An antibody Fv against a Bacteroidota N-acetylglutamate synthase

A phenylalanine on one strand of the target, an N-acetylglutamate synthase from Bacteroidota, offered its aromatic ring to the starting antibody, within a site made of strands and adjoining loops. All structures and outcomes here were computed rather than measured, with the effect of each change inferred from a predicted complex.

Target sequence: MEPEINYHNKQFRVVFNSSAGEVDAGLVFTYRQNRHILTCSYAGGTILQGFILGKIDPANGNLDFVYQQINSAGVLSSGTCHSVPKVLPSGKLQLYESWKWTFGRSGKGTSILEEI

Starting design: VH: DVQLQESGPSLVKPSQTLSLTCSVTGDIRVFRGVSWIRKFPGNRLEYMGFVDDDDDTDYNPSLKSRISITRDTSKNQYYLDLNSVTTEDTATYYCANLTLSYWGQGTLVTVSA VL: DIVLTQSPATLSVTPGNSVSLSCRASQSISDVLHWYQQKSHESPRLLIKYATTRESGIPSRFSGSGSGTDFTLSINSVETEDFGMYFCQQSNQYPLTFGGGTKLEIK

The predicted pose of the binder on its target:
Amino acid sequence: MEPEINYHNKQFRVVFNSSAGEVDAGLVFTYRQNRHILTCSYAGGTILQGFILGKIDPANGNLDFVYQQINSAGVLSSGTCHSVPKVLPSGKLQLYESWKWTFGRSGKGTSILEEI
Amino acid sequence: DVQLQESGPSLVKPSQTLSLTCSVTGDIRVFRGVSWIRKFPGNRLEYMGFVDDDDDTDYNPSLKSRISITRDTSKNQYYLDLNSVTTEDTATYYCANLTLSYWGQGTLVTVSA
Amino acid sequence: DIVLTQSPATLSVTPGNSVSLSCRASQSISDVLHWYQQKSHESPRLLIKYATTRESGIPSRFSGSGSGTDFTLSINSVETEDFGMYFCQQSNQYPLTFGGGTKLEIK
Repeated sequence: MEPEINYHNKQFRVVFNSSAGEVDAGLVFTYRQNRHILTCSYAGGTILQGFILGKIDPANGNLDFVYQQINSAGVLSSGTCHSVPKVLPSGKLQLYESWKWTFGRSGKGTSILEEI
Repeated sequence: DVQLQESGPSLVKPSQTLSLTCSVTGDIRVFRGVSWIRKFPGNRLEYMGFVDDDDDTDYNPSLKSRISITRDTSKNQYYLDLNSVTTEDTATYYCANLTLSYWGQGTLVTVSA
Repeated sequence: DIVLTQSPATLSVTPGNSVSLSCRASQSISDVLHWYQQKSHESPRLLIKYATTRESGIPSRFSGSGSGTDFTLSINSVETEDFGMYFCQQSNQYPLTFGGGTKLEIK
């Protein structure tokens, strides 16, 4: 018996990213949830502005989303991400993510986010 | 949960390649890769590098081109190779997850003629 | 590389007393500083992550503070099982680096 995952107003930081091994302490994702729709507006580090639009699988809490962003060098890019939640003993979430660029940049990778 | 265990030889001769295996068991569906860390005599810890489940790697510049971290395509075993070892590579070697929250028990490797 | 300097190198304490361990970074690492305990013949154990957040299962007598370059691990009312090595570690940038450690020993 597992509780339903609730993403609304939860904040996440990146604790691992396979792209150059970078961690950006200034980048925080505050998720918003309306039913099974996930949204997020984000900024920090080299990212001037980014947006997430996605869906939440009600059976397991997995996220599938698209993201788009513009960085400090003016580069517009977008990608897709599949995110798998793990509930820690504290009740907080870790998110295990597989991302891929689809426009403006190329490549794929993984990241891990942790709820603040 | 996830368990990690190091295995390999405990004694390696200078100039040879040190090769270790990290075996991962438990809930591997959210396990995304392995970091390698070593602890020298005198209690100094050194991050060596990682490999993730997309075969992306990062290596500590201090190890230059001597290090290679790889994995089995089954994603249950991860490997450390350190070439051209010297006695200064004598240490206890640990594998851990990418965020260093789960660690193996460690294996002492002595480099000696 | 980011250098983490821990002090003191050795700290002798009578059980029941409280101690503080220092970790200083060579440049700002925000709050991206973690504390580990390592007892003899054991693997490192994560105690505190992100300067202040206690890992699940860690006794409340352990606490962390600081940000930027100056960080402290506090142990309130030290117990006999607390003796061993303590390391700080940063993940603000790669390569990940560790402090030189503080040995906590019985007085």

Antibody residues are marked VH or VL and numbered sequentially along each chain. Each design was made from the reference, meaning the best design so far, and compared with it.

The first design changed Y to L at VH position 102 and S to T at VL position 56, and computed binding went down sharply. VH Y102, in CDR-H3, had only grazed target K86, as VL S56, in CDR-L2, had grazed target P89. The new complex could not be modelled reliably, which such faint contacts did not explain.

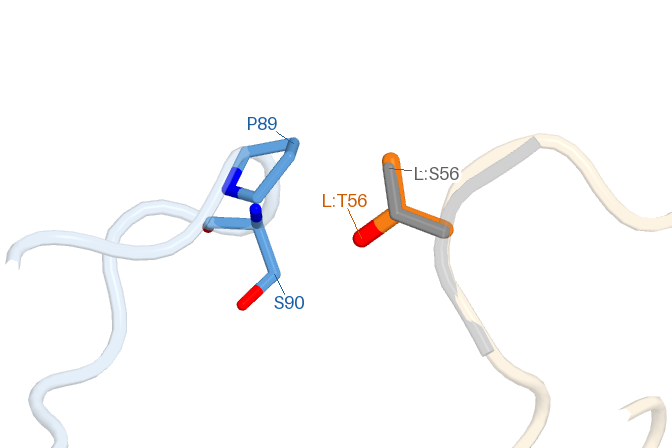
S to T at VL position 56 is overlaid on the reference pose, with the old side chain gray, the new one orange, and target P89 and S90 blue. Here and below, any dashes link polar atoms that lie close in one sampled model; a bond that most other predictions lack is treated as absent in the text.

Changing L to M at VH position 98 brought a large predicted loss. This CDR-H3 leucine had rested against target F16, and with methionine the antibody had no dependable placement. Both side chains are hydrophobic, so the branched shape of leucine probably mattered.

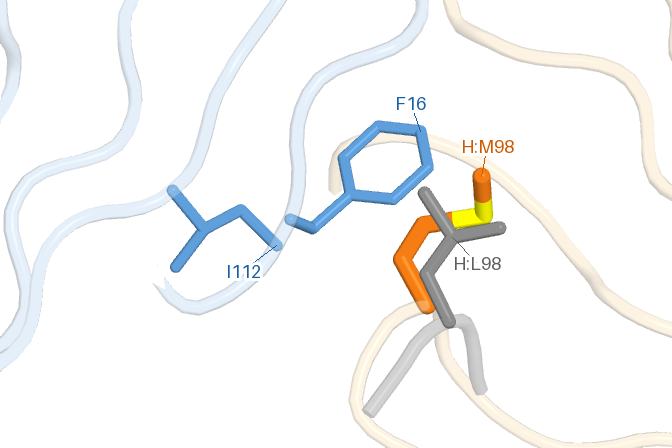
L to M at VH position 98 is shown with target F16 and I112.

With S to F at VL position 30 and Y to W at VL position 94, computed binding fell steeply. The CDR-L1 serine had brushed target A25, and the CDR-L3 tyrosine had brushed target F16 and V23. No convincing complex emerged. Either larger side chain may have crowded this edge of the site.

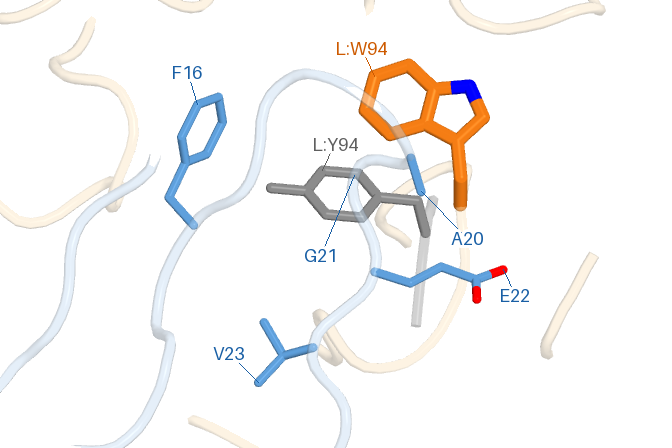
Y to W at VL position 94 is shown with target F16 and A20 through V23.

A design pairing T to M at VH position 99 with D to W at VL position 31 gave a large predicted loss. The CDR-H3 threonine had lain against target V15, while the CDR-L1 aspartate had formed a salt bridge with target R13. Tryptophan cannot supply that charge, but the new pose was uncertain and neither change was isolated.

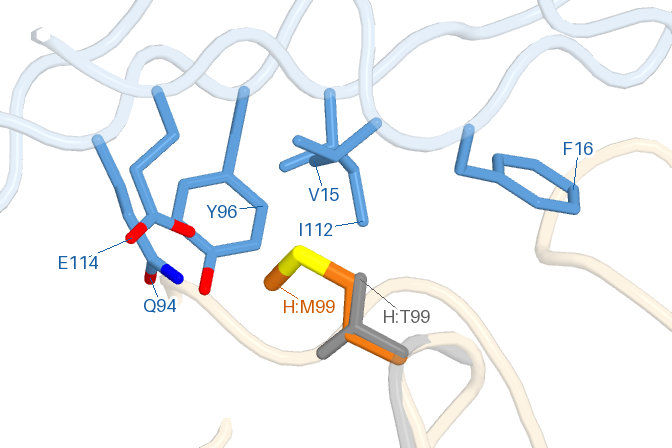
T to M at VH position 99 is overlaid on the reference pose near target V15, F16, Y96 and E114.

Changing D to S at VH position 54 and L to R at VH position 98 sent computed binding far down. The CDR-H2 aspartate had scarcely reached target G109 and T110, whereas the leucine had met target F16. No reliable pose remained. As with methionine, giving up leucine's fit against the ring was a plausible cause.

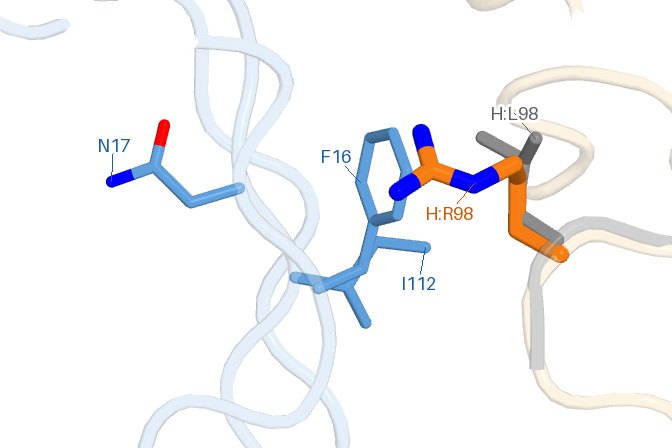
L to R at VH position 98 is overlaid on the reference pose beside target F16, N17 and I112.

S to V at VL position 56 left computed binding about level. Valine settled against target P89 and S90, where serine had only skimmed the proline. The added contact brought no evident benefit, and the starting design remained the reference.

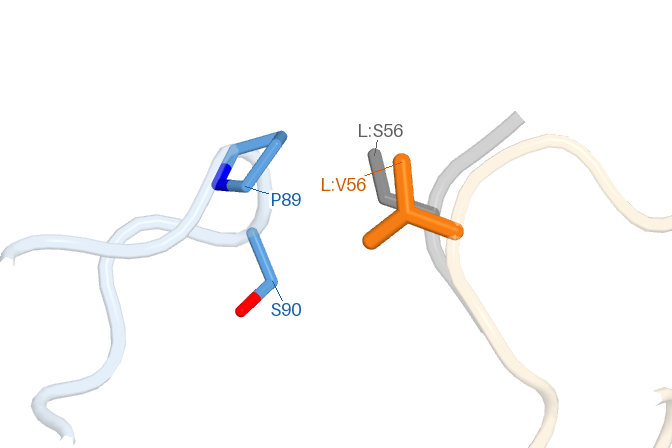
S to V at VL position 56 is shown with target P89 and S90.

Combining V to T at VH position 30 with D to A at VH position 54 produced a large predicted gain. In CDR-H1, threonine kept valine's contacts with target K86 and Y96. Alanine sat against target K108 and G109, suggesting that a small, uncharged side chain could approach this strand more easily than aspartate, which is costly to strip of water.

Elsewhere, VH R32 gained contact with target T110 and I112, and VH D52 with target F16, while VH D56 lost its hydrogen bond to target S18. Neither change could take the credit alone, and both were carried into the new reference.

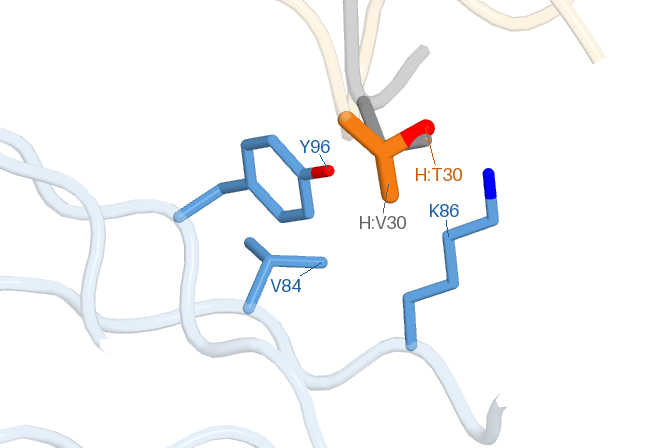
V to T at VH position 30 is shown with target V84, K86 and Y96.

When D was changed to S at both VH positions 52 and 56, computed binding dropped greatly. In the reference's CDR-H2, VH D52 had touched target F16 and hydrogen-bonded to target S18 and T110, while VH D56 had bonded to the backbone of target S19. The shorter serines may have been unable to span these gaps, though no trustworthy pose was available to show it.

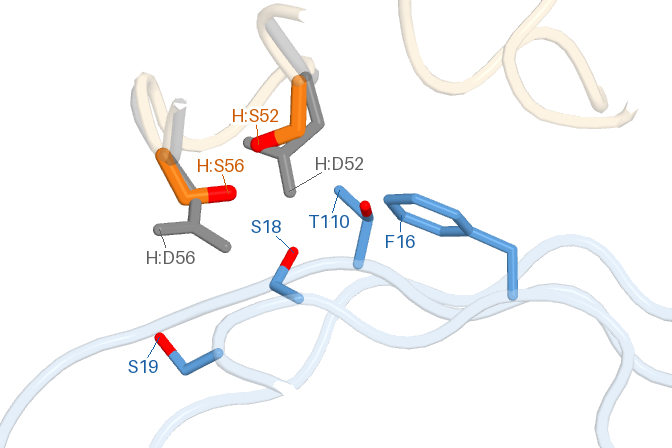
D to S at VH positions 52 and 56 is overlaid on the reference pose with target F16, S18, S19 and T110.

A to D at VH position 54, together with S to L at VL position 56, led to a large predicted loss. The restored aspartate gave up alanine's fit against target K108 and G109, and VH R32 lost its contact with target I112 and its hydrogen bond to the target Y96 backbone. Leucine, like serine in this reference, lay against target P89. The contacts thus pointed toward VH position 54, without excluding a cost from leucine.

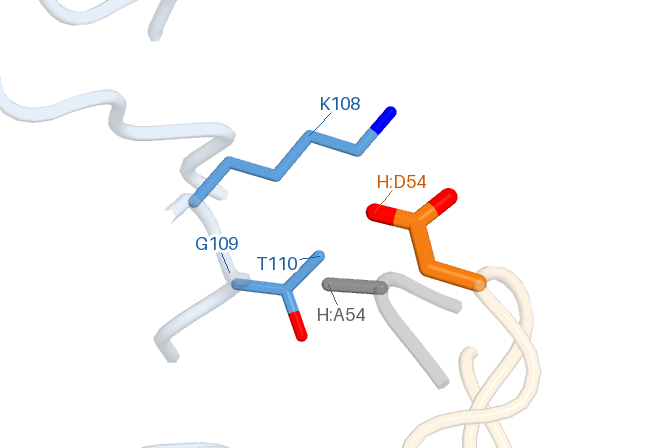
A to D at VH position 54 is shown with target K108, G109 and T110.

After T to I at VH position 30 and D to H at VH position 52, computed binding went down heavily. The threonine had contacted target K86 and Y96, but the new side chains could not be placed with confidence. Histidine, bulkier than aspartate and lacking its negative charge, may have disrupted the hydrogen bonds to target S18 and T110.

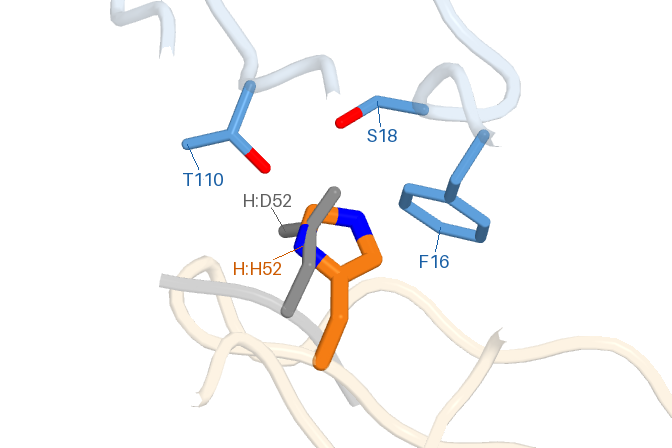
D to H at VH position 52 is shown with target F16, S18 and T110.

Pairing T to I at VH position 30 with R to D at VH position 32 also gave a large predicted loss. The CDR-H1 arginine had hydrogen-bonded to the backbone of target Y96 and E97 and stretched across target T110 and I112. Aspartate has neither that reach nor those donors. The pose was again unresolved, however, and the isoleucine shared with the preceding design could have contributed to both losses.

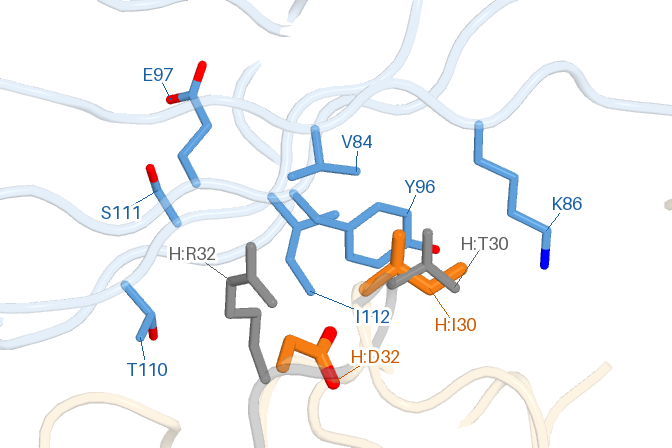
T to I at VH position 30 and R to D at VH position 32 are overlaid on the reference pose near target K86, Y96, E97 and I112.

F to G at VH position 50 and Y to W at VL position 50 lowered computed binding by a wide margin. The CDR-H2 phenylalanine had leaned on target F16, whereas glycine made no lasting contact. In CDR-L2, tryptophan retained tyrosine's contacts with target R13 and V15, so removal of the VH ring seemed the likelier cause.

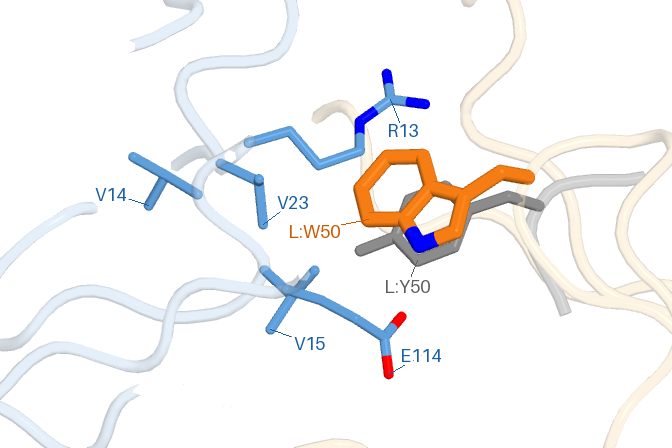
Y to W at VL position 50 is shown with target R13, V15 and E114.

With T to F at VH position 30, computed binding went up. The ring kept threonine's contacts with target K86 and Y96 and extended to target V84 and P85, probably covering more nonpolar surface. Elsewhere, VH F50 and D58 reached target A20, and VH D56 regained its hydrogen bond to target S18. The predicted gain came despite the loss of the salt bridge from VH D1 to target K86 and of the bonds from VH R32 to the target backbone. This design became the reference.

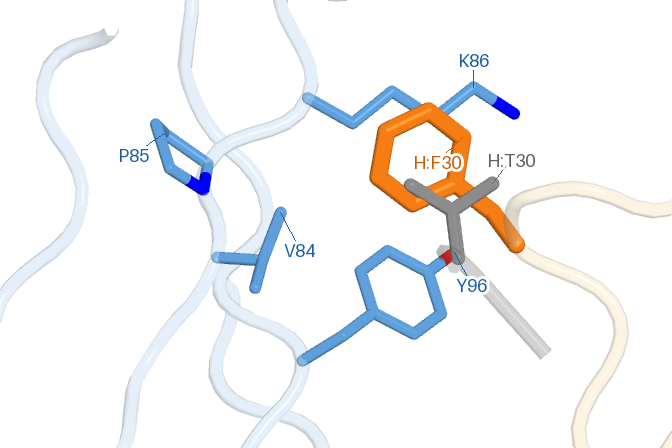
T to F at VH position 30 is shown with target V84, P85, K86 and Y96.

Changing N to Y at VL position 92 made little difference to computed binding. The CDR-L3 asparagine had lightly touched target V23 and A25, and tyrosine made fuller contact with the alanine. That small surface apparently offered little reward, and the change was not kept.

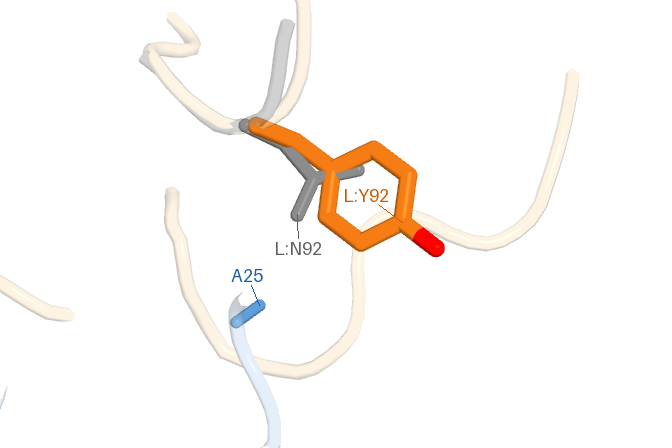
N to Y at VL position 92 is shown with target A25.

L to S at VH position 98 and Y to V at VL position 94 together caused a large predicted loss. Serine still met target F16, but offered a small polar group in place of leucine's hydrocarbon. Valine hardly reached target A20, on which tyrosine had rested. Either reduction in size could have loosened the fit.

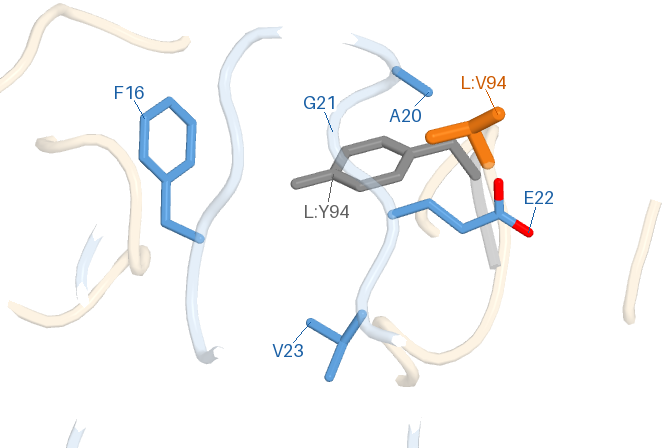
Y to V at VL position 94 is shown with target F16 and A20 through V23.

For S to R at VL position 56, computed binding went down. Arginine made closer contact with target P89 than serine had, but VH F50 and D58 left target A20, and the hydrogen bond to target S18 passed from VH D56 to VH D52. Since valine had been tolerated in an earlier background, arginine's length or charge may have shifted the pose.

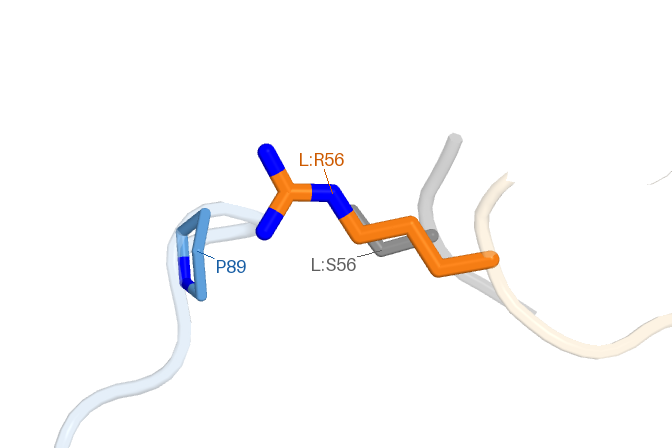
S to R at VL position 56 is shown with target P89.

The best design overall therefore differed from the start by V to F at VH position 30 and D to A at VH position 54. It showed a large predicted gain over the start and a confidently modelled interface.

Final design: VH: DVQLQESGPSLVKPSQTLSLTCSVTGDIRFFRGVSWIRKFPGNRLEYMGFVDDADDTDYNPSLKSRISITRDTSKNQYYLDLNSVTTEDTATYYCANLTLSYWGQGTLVTVSA VL: DIVLTQSPATLSVTPGNSVSLSCRASQSISDVLHWYQQKSHESPRLLIKYATTRESGIPSRFSGSGSGTDFTLSINSVETEDFGMYFCQQSNQYPLTFGGGTKLEIK

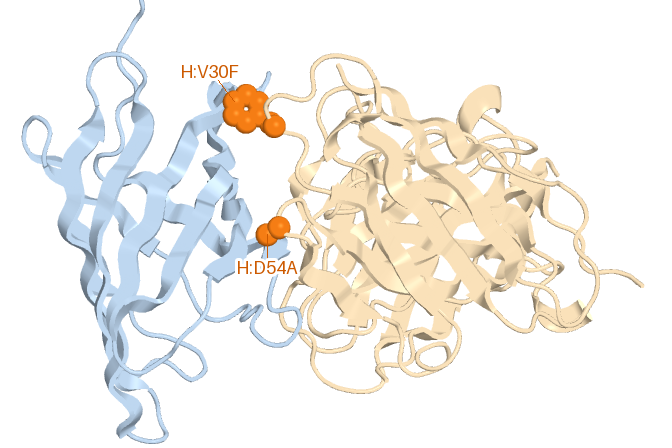
The final complex is shown with the target pale blue, the antibody pale orange, and the side chains that differ from the start as orange spheres.

Against this target, the predictions favored an aromatic ring at VH position 30, covering target V84, P85, K86 and Y96, and probably a small, uncharged residue at VH position 54, beside target K108 and G109. Target F16 was best served by hydrophobic partners, VH L98 and F50, and even methionine could not replace the leucine. Paired changes suggested, less directly, keeping VH D52 and D56 for hydrogen bonds to target T110 and S18, VH R32 against target Y96, and VL Y94 against target A20. The favored interface also retained VH T99 and VL Y50 on target V15, with salt bridges from VL D31 to target R13 and from VL K49 to target E114.

The predictions argued against shrinking the partners of target F16 or removing the charged side chains that held polar contacts. Larger residues at VL positions 56 and 92 could add contact, but brought no predicted gain.